Client: How does a nanobody grip a site that mixes charged side chains, which like to stay in water, with exposed aromatic rings? My target is a BlaI/MecI/CopY family transcriptional regulator from Anaerostipes.

Target: MEHKDMLSGMENIIMKSIWRLEKTEKRITVYDIIQSLKENYEKKYSRATIRTYLTKLEKKGFIRLKWEGRYSYISSLVKEKAYQKKQLENMKEFWFDDSLSDMICAFTETISPEEAEELKDLVDKLGD

Starting nanobody: EVQLVESGGGLVQPGGSLTLSCAASGSVDDIDGSAWYRQAPGKKRELVAGITSTGRTTYMDSVKGRFTISRDNAKNSVYLQMNSLRAEDTAVYYCAAQTMDDSAPILYWGQGTLVTVSS

Predicted starting complex, target first:
Amino acid sequence: MEHKDMLSGMENIIMKSIWRLEKTEKRITVYDIIQSLKENYEKKYSRATIRTYLTKLEKKGFIRLKWEGRYSYISSLVKEKAYQKKQLENMKEFWFDDSLSDMICAFTETISPEEAEELKDLVDKLGD
Amino acid sequence: EVQLVESGGGLVQPGGSLTLSCAASGSVDDIDGSAWYRQAPGKKRELVAGITSTGRTTYMDSVKGRFTISRDNAKNSVYLQMNSLRAEDTAVYYCAAQTMDDSAPILYWGQGTLVTVSS
């Protein structure tokens, strides 16, 4: 099972950190992930723990670690937007019997009037 | 904070083999990856092979198929198996370990071991 497998809570946190760091256009090392976890989740994880999750993520095809020049660097192989779309498809399929309308109806029960207006504007753009 | 000791270098004939070893001590849990570099006289130090914390290996083109990097985590050691050696492989070989300091990744280096390939 490749990209359809759900990631564990820790795997999701690490992937989010990698995608966030990639927005800075900086080459990413294990050091950067450790710092990101400390800053964004106020948690200190051992290097051994991080390496274990990186191994799992690489086996699942989500990341690649590669030694280049002086250091090993981390890059994502699965884009954040693609992962988001897959998670929405899985939720629709499993919880809503593949009914987009049922999923949207359920979602509208959780949003504010301002958010509902934003949704309406977005739906209008999709018709363009 | 990490010490690296290379061994296994020596004189060998073309076509021969050597195994280089690199034993790490000190703050070994801080090592995020390891590599072998080499430097021939008058040349820049160049990456020969690297191994990441996840076990993925990388090789320079001229050594692919002839050299193999491996790691033994129980012994905190990294090895370079060198086969089908050529005169152009003559160099001082250095073990390197990637760690980090307060602001950036850094490399620790061993002192090097000489490999001479000659008839």
């Amino acid at each position: 099972m490749e990209h359809k497998d759900m990631l564990s809570g820790m795997e999701n946190i690490i992937m989010k950190s990698i995608w966030r760091l990639e927005k800075t256009e900086k080459r990413i090392t294990v050091y950067d992930i450790i710092q990101s976890l400390k800053e964004n989740y106020e948690k200190k994880y051992s290097r051994a723990t991080i390496r274990t999750y990186l191994t799992k993520l690489e086996k699942k095809g989500f990341i690649r670690l590669k030694w280049e020049g002086r250091y090993s660097y981390i890059s994502s192989l699965v884009k954040e937007k693609a992962y988001q779309k897959k998670q929405l498809e899985n939720m629709k399929e499993f919880w809503f019997d593949d009914s987009l309308s049922d999923m949207i109806c359920a979602f509208t029960e959780t949003i504010s009037p301002e958010e509902a207006e934003e949704l309406k504007d977005l739906v209008d753009k999709l018709g363009d | 904070e990490v010490q690296l000791v290379e061994s296994g270098g020596g004189l060998v004939q073309p076509g021969g083999s050597l195994t280089l070893s690199c034993a790490a001590s000190g703050s070994v849990d801080d090592i995020d990856g390891s590599a072998w570099y080499r430097q021939a006289p008058g040349k820049k130090r160049e990456l020969v092979a690297g191994i990441t914390s996840t076990g993925r290996t990388t090789y320079m083109d001229s050594v692919k198929g002839r050299f193999t990097i491996s790691r033994d985590n129980a012994k905190n050691s990294v090895y370079l198996q060198m086969n089908s050696l050529r005169a152009e492989d003559t160099a001082v070989y250095y073990c390197a370990a990637q760690t980090m300091d307060d602001s950036a990744p850094i490399l620790y280096w061993g002192q090097g071991t000489l490999v001479t390939v000659s008839s």

Consultant: It has to cover the rings while leaving the charges with water or a partner. Every structure and binding outcome here comes from computation, not measurement. Numbering runs sequentially along each chain, with no antibody scheme. Each mutant is compared with the parent, meaning the best design so far.

Client: Would glycine 50 to methionine, in CDR2, be expected to raise or lower binding?

Consultant: The starting design has no reliable pose, so the glycine's contacts are unknown. The swap is predicted to lower binding. The mutant can't be placed reliably either, which leaves the cause open.

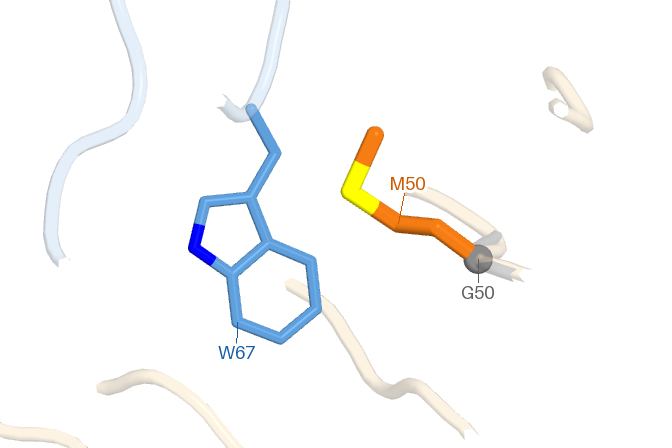
Glycine 50 to methionine near target Trp67, with the old binder laid onto the new pose, the old residue gray, the new orange and the target's blue. The close-ups each come from a single predicted structure, whose polar contacts are dashed; the description keeps to bonds found in a majority of the models.

Client: Would threonine 52 to tryptophan, another CDR2 position with unknown contacts, give me a better predicted binder?

Consultant: No, a worse one is predicted. The pose stays uncertain, so no contact explains it.

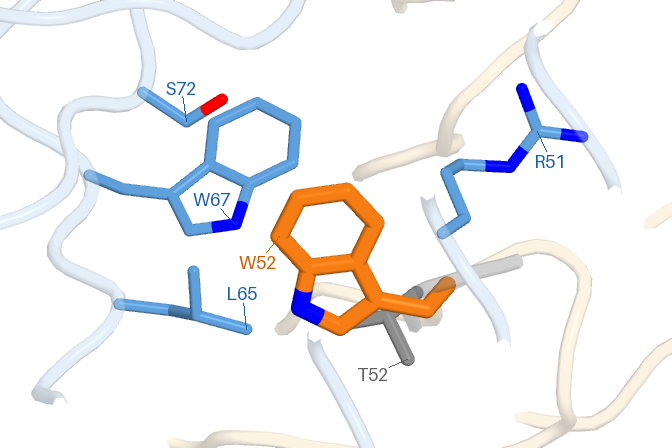
Threonine 52 to tryptophan among target Arg51, Leu65, Trp67 and Ser72, with the old binder laid onto the new pose.

Client: Should I expect a boost from glycine 33 to methionine, in CDR1?

Consultant: This glycine's partners are also unknown. Expect a decline, again without a pose firm enough to interpret.

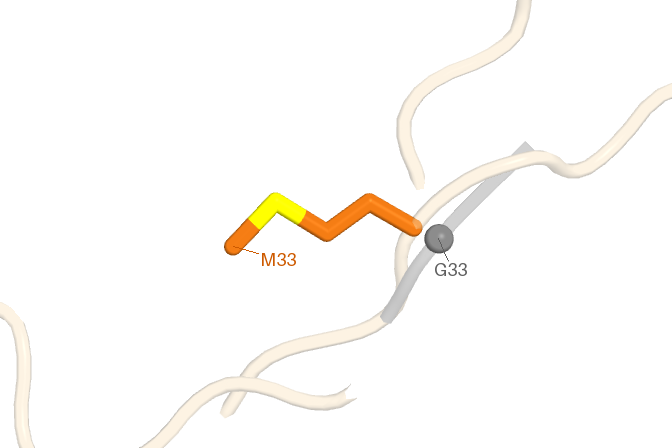
Glycine 33 to methionine, with the old binder laid onto the new pose and no target residue close enough to draw.

Client: Is methionine 100 to phenylalanine, in CDR3, predicted to bind weaker or stronger?

Consultant: The methionine has no contacts I can assign. The mutant is predicted to bind far more strongly and becomes the parent. A credible pose emerges, with Phe100 against target Tyr31 and Arg47. A rigid, flat ring probably suits those aromatic and guanidinium groups better than a flexible chain does.

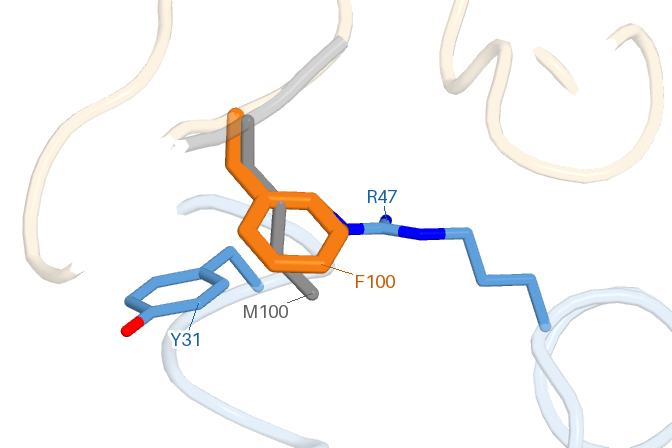
Methionine 100 to phenylalanine beside target Tyr31 and Arg47.

Client: Assess whether leucine 107 to lysine, in CDR3, damages predicted binding.

Consultant: The leucine rests against target Trp67, Arg70 and Tyr71. Predicted binding suffers badly, and the pose becomes uncertain. Lysine likely spoils a hydrophobic contact while bringing positive charge near that arginine.

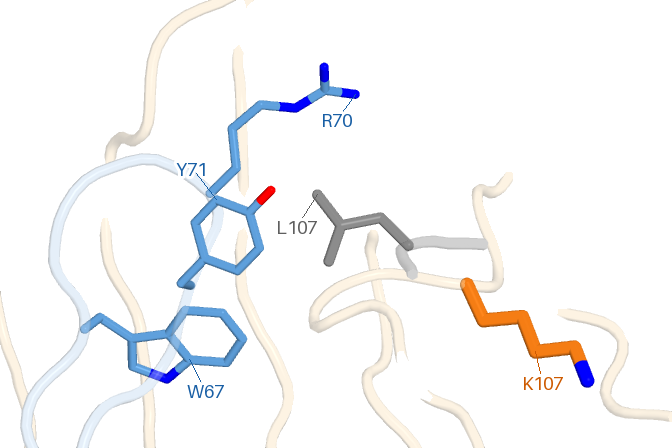
Leucine 107 to lysine beside target Trp67, Arg70 and Tyr71.

Client: Would aspartate 102 to serine raise or lower modelled binding?

Consultant: This CDR3 aspartate has no consistent target partner. The swap most likely lowers modelled binding. Ser102 gains a backbone hydrogen bond to target Tyr31, and binder Asp29 gains one to target Arg51, so the contacts don't explain the decline.

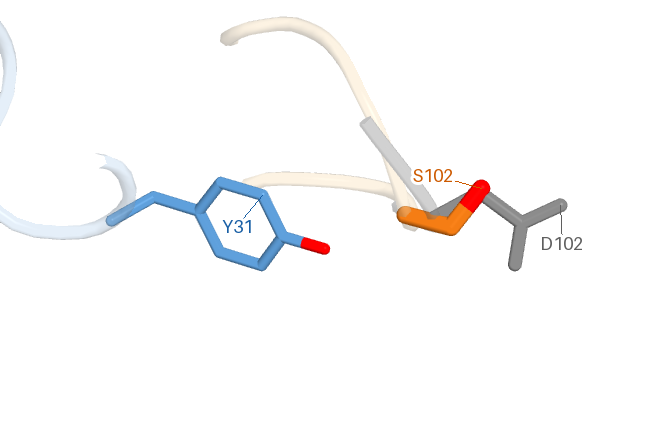
Aspartate 102 to serine beside target Tyr31.

Client: Would ordering aspartate 30 to serine give me a better predicted binder?

Consultant: This CDR1 aspartate only grazes target Arg47, and the prediction is a worse binder. Serine lies against that arginine with a backbone hydrogen bond, and binder Asp29 bonds to target Arg51. However, binder Ser34 and Ile51 lose backbone bonds to target Trp67, and framework Tyr37 changes partners. That rearrangement may cost more than it returns.

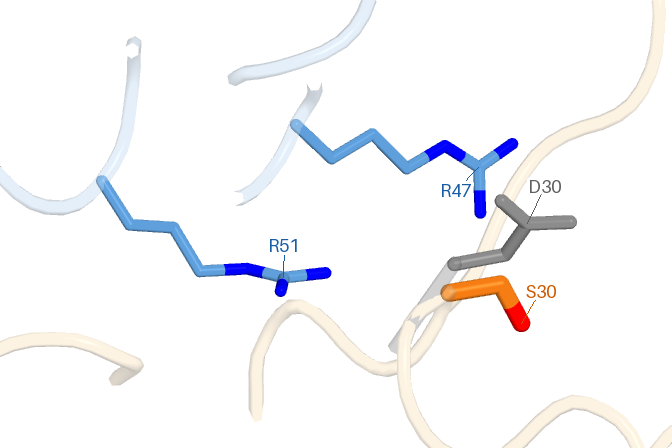
Aspartate 30 to serine beside target Arg47 and Arg51.

Client: Should I expect glutamine 98 to glutamate to boost binding?

Consultant: This CDR3 glutamine leans on target Tyr71 and hydrogen-bonds to both backbone and side chain of target Ser72. Expect a steep decline, with no dependable pose. Glutamate has nearly the same shape, but it is charged and lacks the amide's hydrogen-bond donor, which a backbone carbonyl there probably needs.

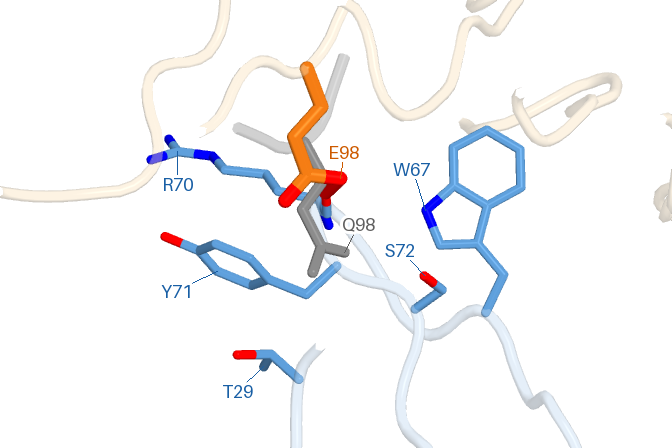
Glutamine 98 to glutamate among target Thr29, Trp67, Arg70, Tyr71 and Ser72.

Client: Is alanine 104 to glycine, in CDR3, modelled as weaker or stronger?

Consultant: The alanine makes no lasting target contact. The mutant is modelled as stronger and becomes the parent, keeping Phe100. Glycine merely brushes target Tyr31, but binder Asp29 and Asp30 gain backbone bonds to target Arg51 and Arg47, respectively. Binder Asp32 loses its salt bridge to target Arg47, and binder Arg56 and Thr58 lose some packing. Glycine's flexibility may let the loops settle more comfortably.

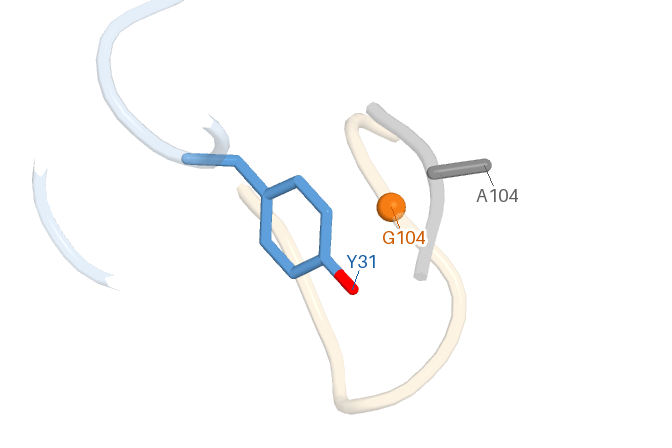
Alanine 104 to glycine beside target Tyr31.

Client: Does pairing glycine 33 to methionine with aspartate 101 to tyrosine damage predicted binding?

Consultant: The glycine lightly touches target Trp67, and the CDR3 aspartate skims target Tyr31. Predicted binding suffers greatly, and no trustworthy pose remains. Methionine was also unfavorable alone, perhaps for lack of room, but the tyrosine's share can't be separated.

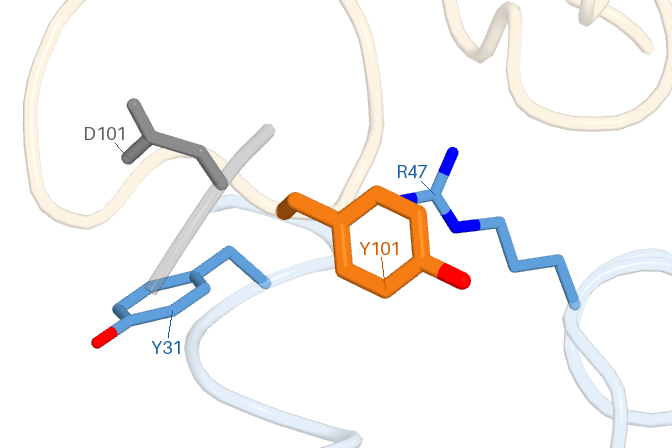
Aspartate 101 to tyrosine near target Tyr31 and Arg47, with the mutant laid onto the parent's pose.

Client: In this parent, would glutamine 98 to glutamate be expected to raise or lower binding?

Consultant: Here the glutamine nestles against target Trp67, Tyr71 and Ser72, bonding to the serine's backbone. Predicted binding again falls sharply, and the pose is unresolved. The same result in both parents suggests this spot needs the neutral amide.

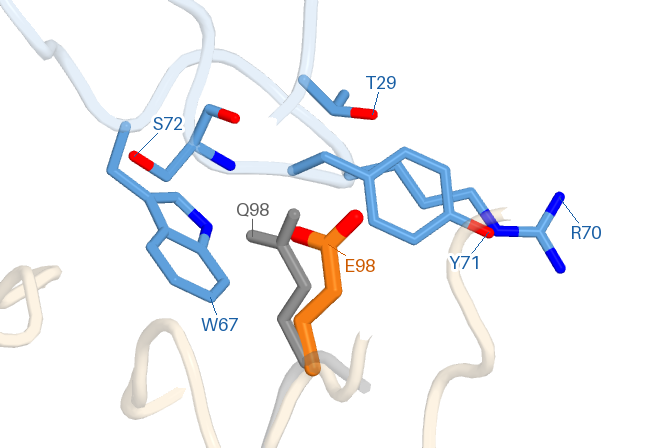
Glutamine 98 to glutamate near target Trp67, Tyr71 and Ser72, with the mutant laid onto the parent's pose.

Client: Would aspartate 30 to glutamate give me a better predicted binder?

Consultant: The aspartate now holds target Arg47 through packing, a salt bridge and a backbone hydrogen bond. Expect an equivalent binder, so the parent stays. Glutamate keeps all those interactions, suggesting there is room for its extra length.

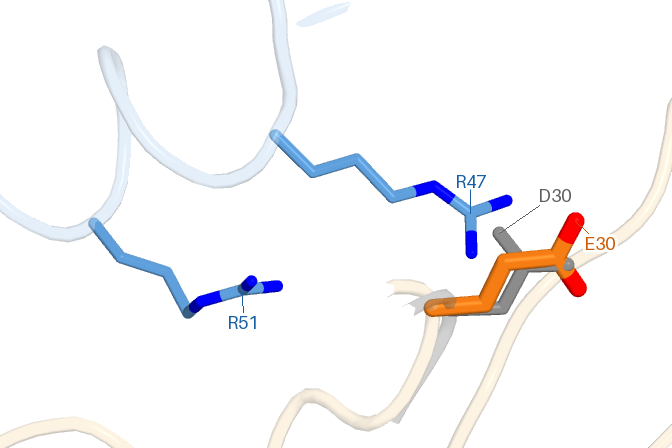
Aspartate 30 to glutamate beside target Arg47 and Arg51.

Client: Should I expect a boost from serine 34 to threonine together with serine 53 to phenylalanine?

Consultant: Ser34, in CDR1, just reaches target Trp67, while Ser53, in CDR2, sits against target Arg51. Yes, a boost is predicted, and both swaps enter the parent. Thr34 remains a glancing contact, whereas Phe53 spans target Arg51, Leu54 and Leu65. Binder Thr54 shifts from target Leu54 to Glu58, and binder Gln98 regains its bond to the side chain of target Ser72, though binder Thr52 and Leu107 lose some packing. Covering the target's leucines plausibly helps, but neither swap is tested alone.

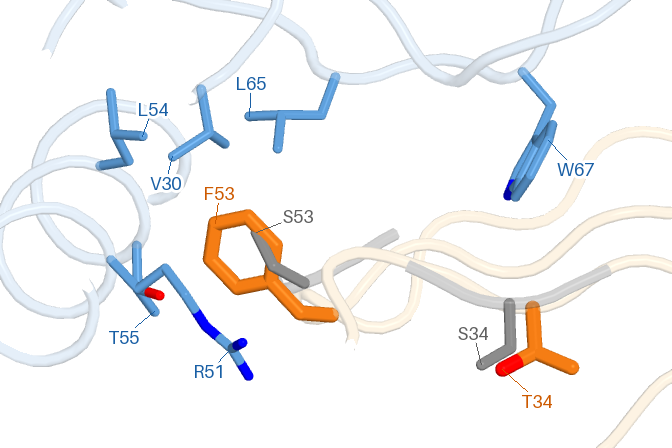
Serine 53 to phenylalanine and serine 34 to threonine, with target Val30, Arg51, Leu54, Thr55, Leu65 and Trp67.

Client: Is arginine 56 to threonine, in CDR2, predicted to bind weaker or stronger?

Consultant: The arginine forms a salt bridge with target Glu58, bonds to the backbone of target Leu65, and lies along target Arg64 and Lys66. The prediction is roughly equal, so the parent stays. Threonine makes only a hydrogen bond to that glutamate. Relief from repulsion by target Arg64 may offset the lost contacts.

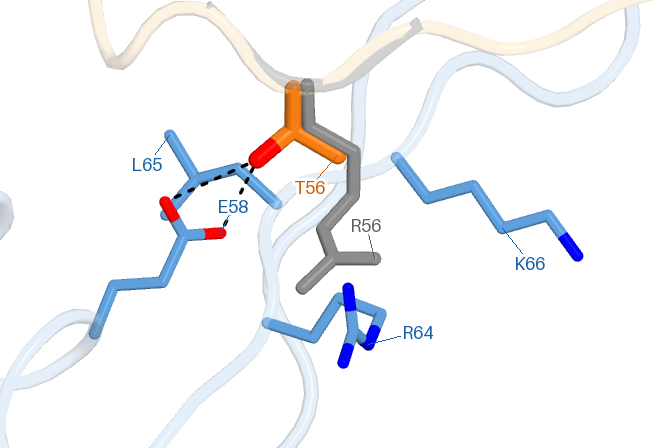
Arginine 56 to threonine among target Glu58, Arg64, Leu65 and Lys66.

Client: Assess whether aspartate 30 to serine plus serine 103 to proline damages predicted binding.

Consultant: The aspartate still grips target Arg47, and Ser103, in CDR3, grazes target Tyr31. Predicted binding suffers heavily. Ser30 gives up that arginine for a backbone bond to target Arg51, while Pro103 still only skims the tyrosine. Added packing by binder Phe53 and Leu107 doesn't compensate. Losing the arginine contact may hurt, as may proline's rigidity, but their shares are unknown.

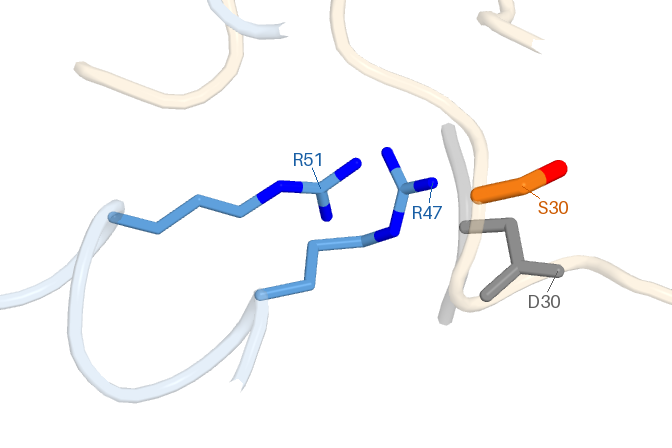
Aspartate 30 to serine near target Arg47 and Arg51.

Client: Would aspartate 30 to glutamine be expected to raise or lower binding?

Consultant: The aspartate has the same hold on target Arg47, salt bridge included. Predicted binding is about unchanged, and the parent stays. Glutamine loses the salt bridge, keeps the packing and backbone bond, and adds a backbone bond to target Arg51. Charge therefore seems dispensable here, given a polar side chain larger than serine.

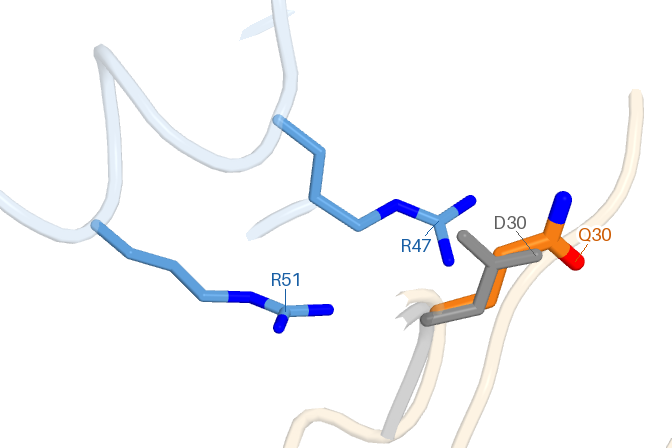
Aspartate 30 to glutamine beside target Arg47 and Arg51.

Client: Which design ranks best overall?

Consultant: The one carrying serine 34 to threonine, serine 53 to phenylalanine, methionine 100 to phenylalanine and alanine 104 to glycine. It is predicted to bind far better than the start, with moderate confidence in the modelled interface.

Its sequence: EVQLVESGGGLVQPGGSLTLSCAASGSVDDIDGTAWYRQAPGKKRELVAGITFTGRTTYMDSVKGRFTISRDNAKNSVYLQMNSLRAEDTAVYYCAAQTFDDSGPILYWGQGTLVTVSS

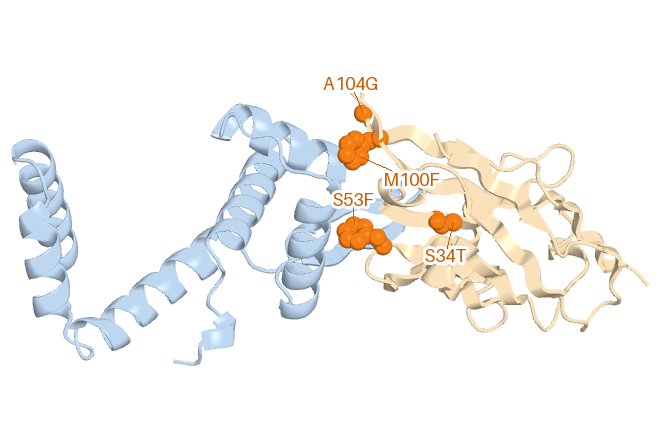
The whole final complex, with the target pale blue, the binder pale orange and side chains that differ from the start as orange spheres.

Client: So what does this target want from a binder?

Consultant: In CDR3, the predictions favor an aromatic ring at 100 against target Tyr31 and Arg47, a neutral amide at 98 bonding to target Ser72, a hydrophobic side chain at 107 beside target Arg70 and Tyr71, and glycine at 104. In CDR2, they favor Phe53 over target Leu54 and Leu65, at least alongside binder Thr34. CDR1 meets target Arg47 and Arg51 through backbone bonds and salt bridges, with aspartate, glutamate or glutamine about equally suitable at 30. Binder position 56 accepts arginine or threonine.

The predictions most clearly disfavor glutamate at binder position 98 and lysine at 107. They also discourage serine at 30 or 102 and, on the less certain evidence of unresolved poses, methionine at 33 or 50 and tryptophan at 52.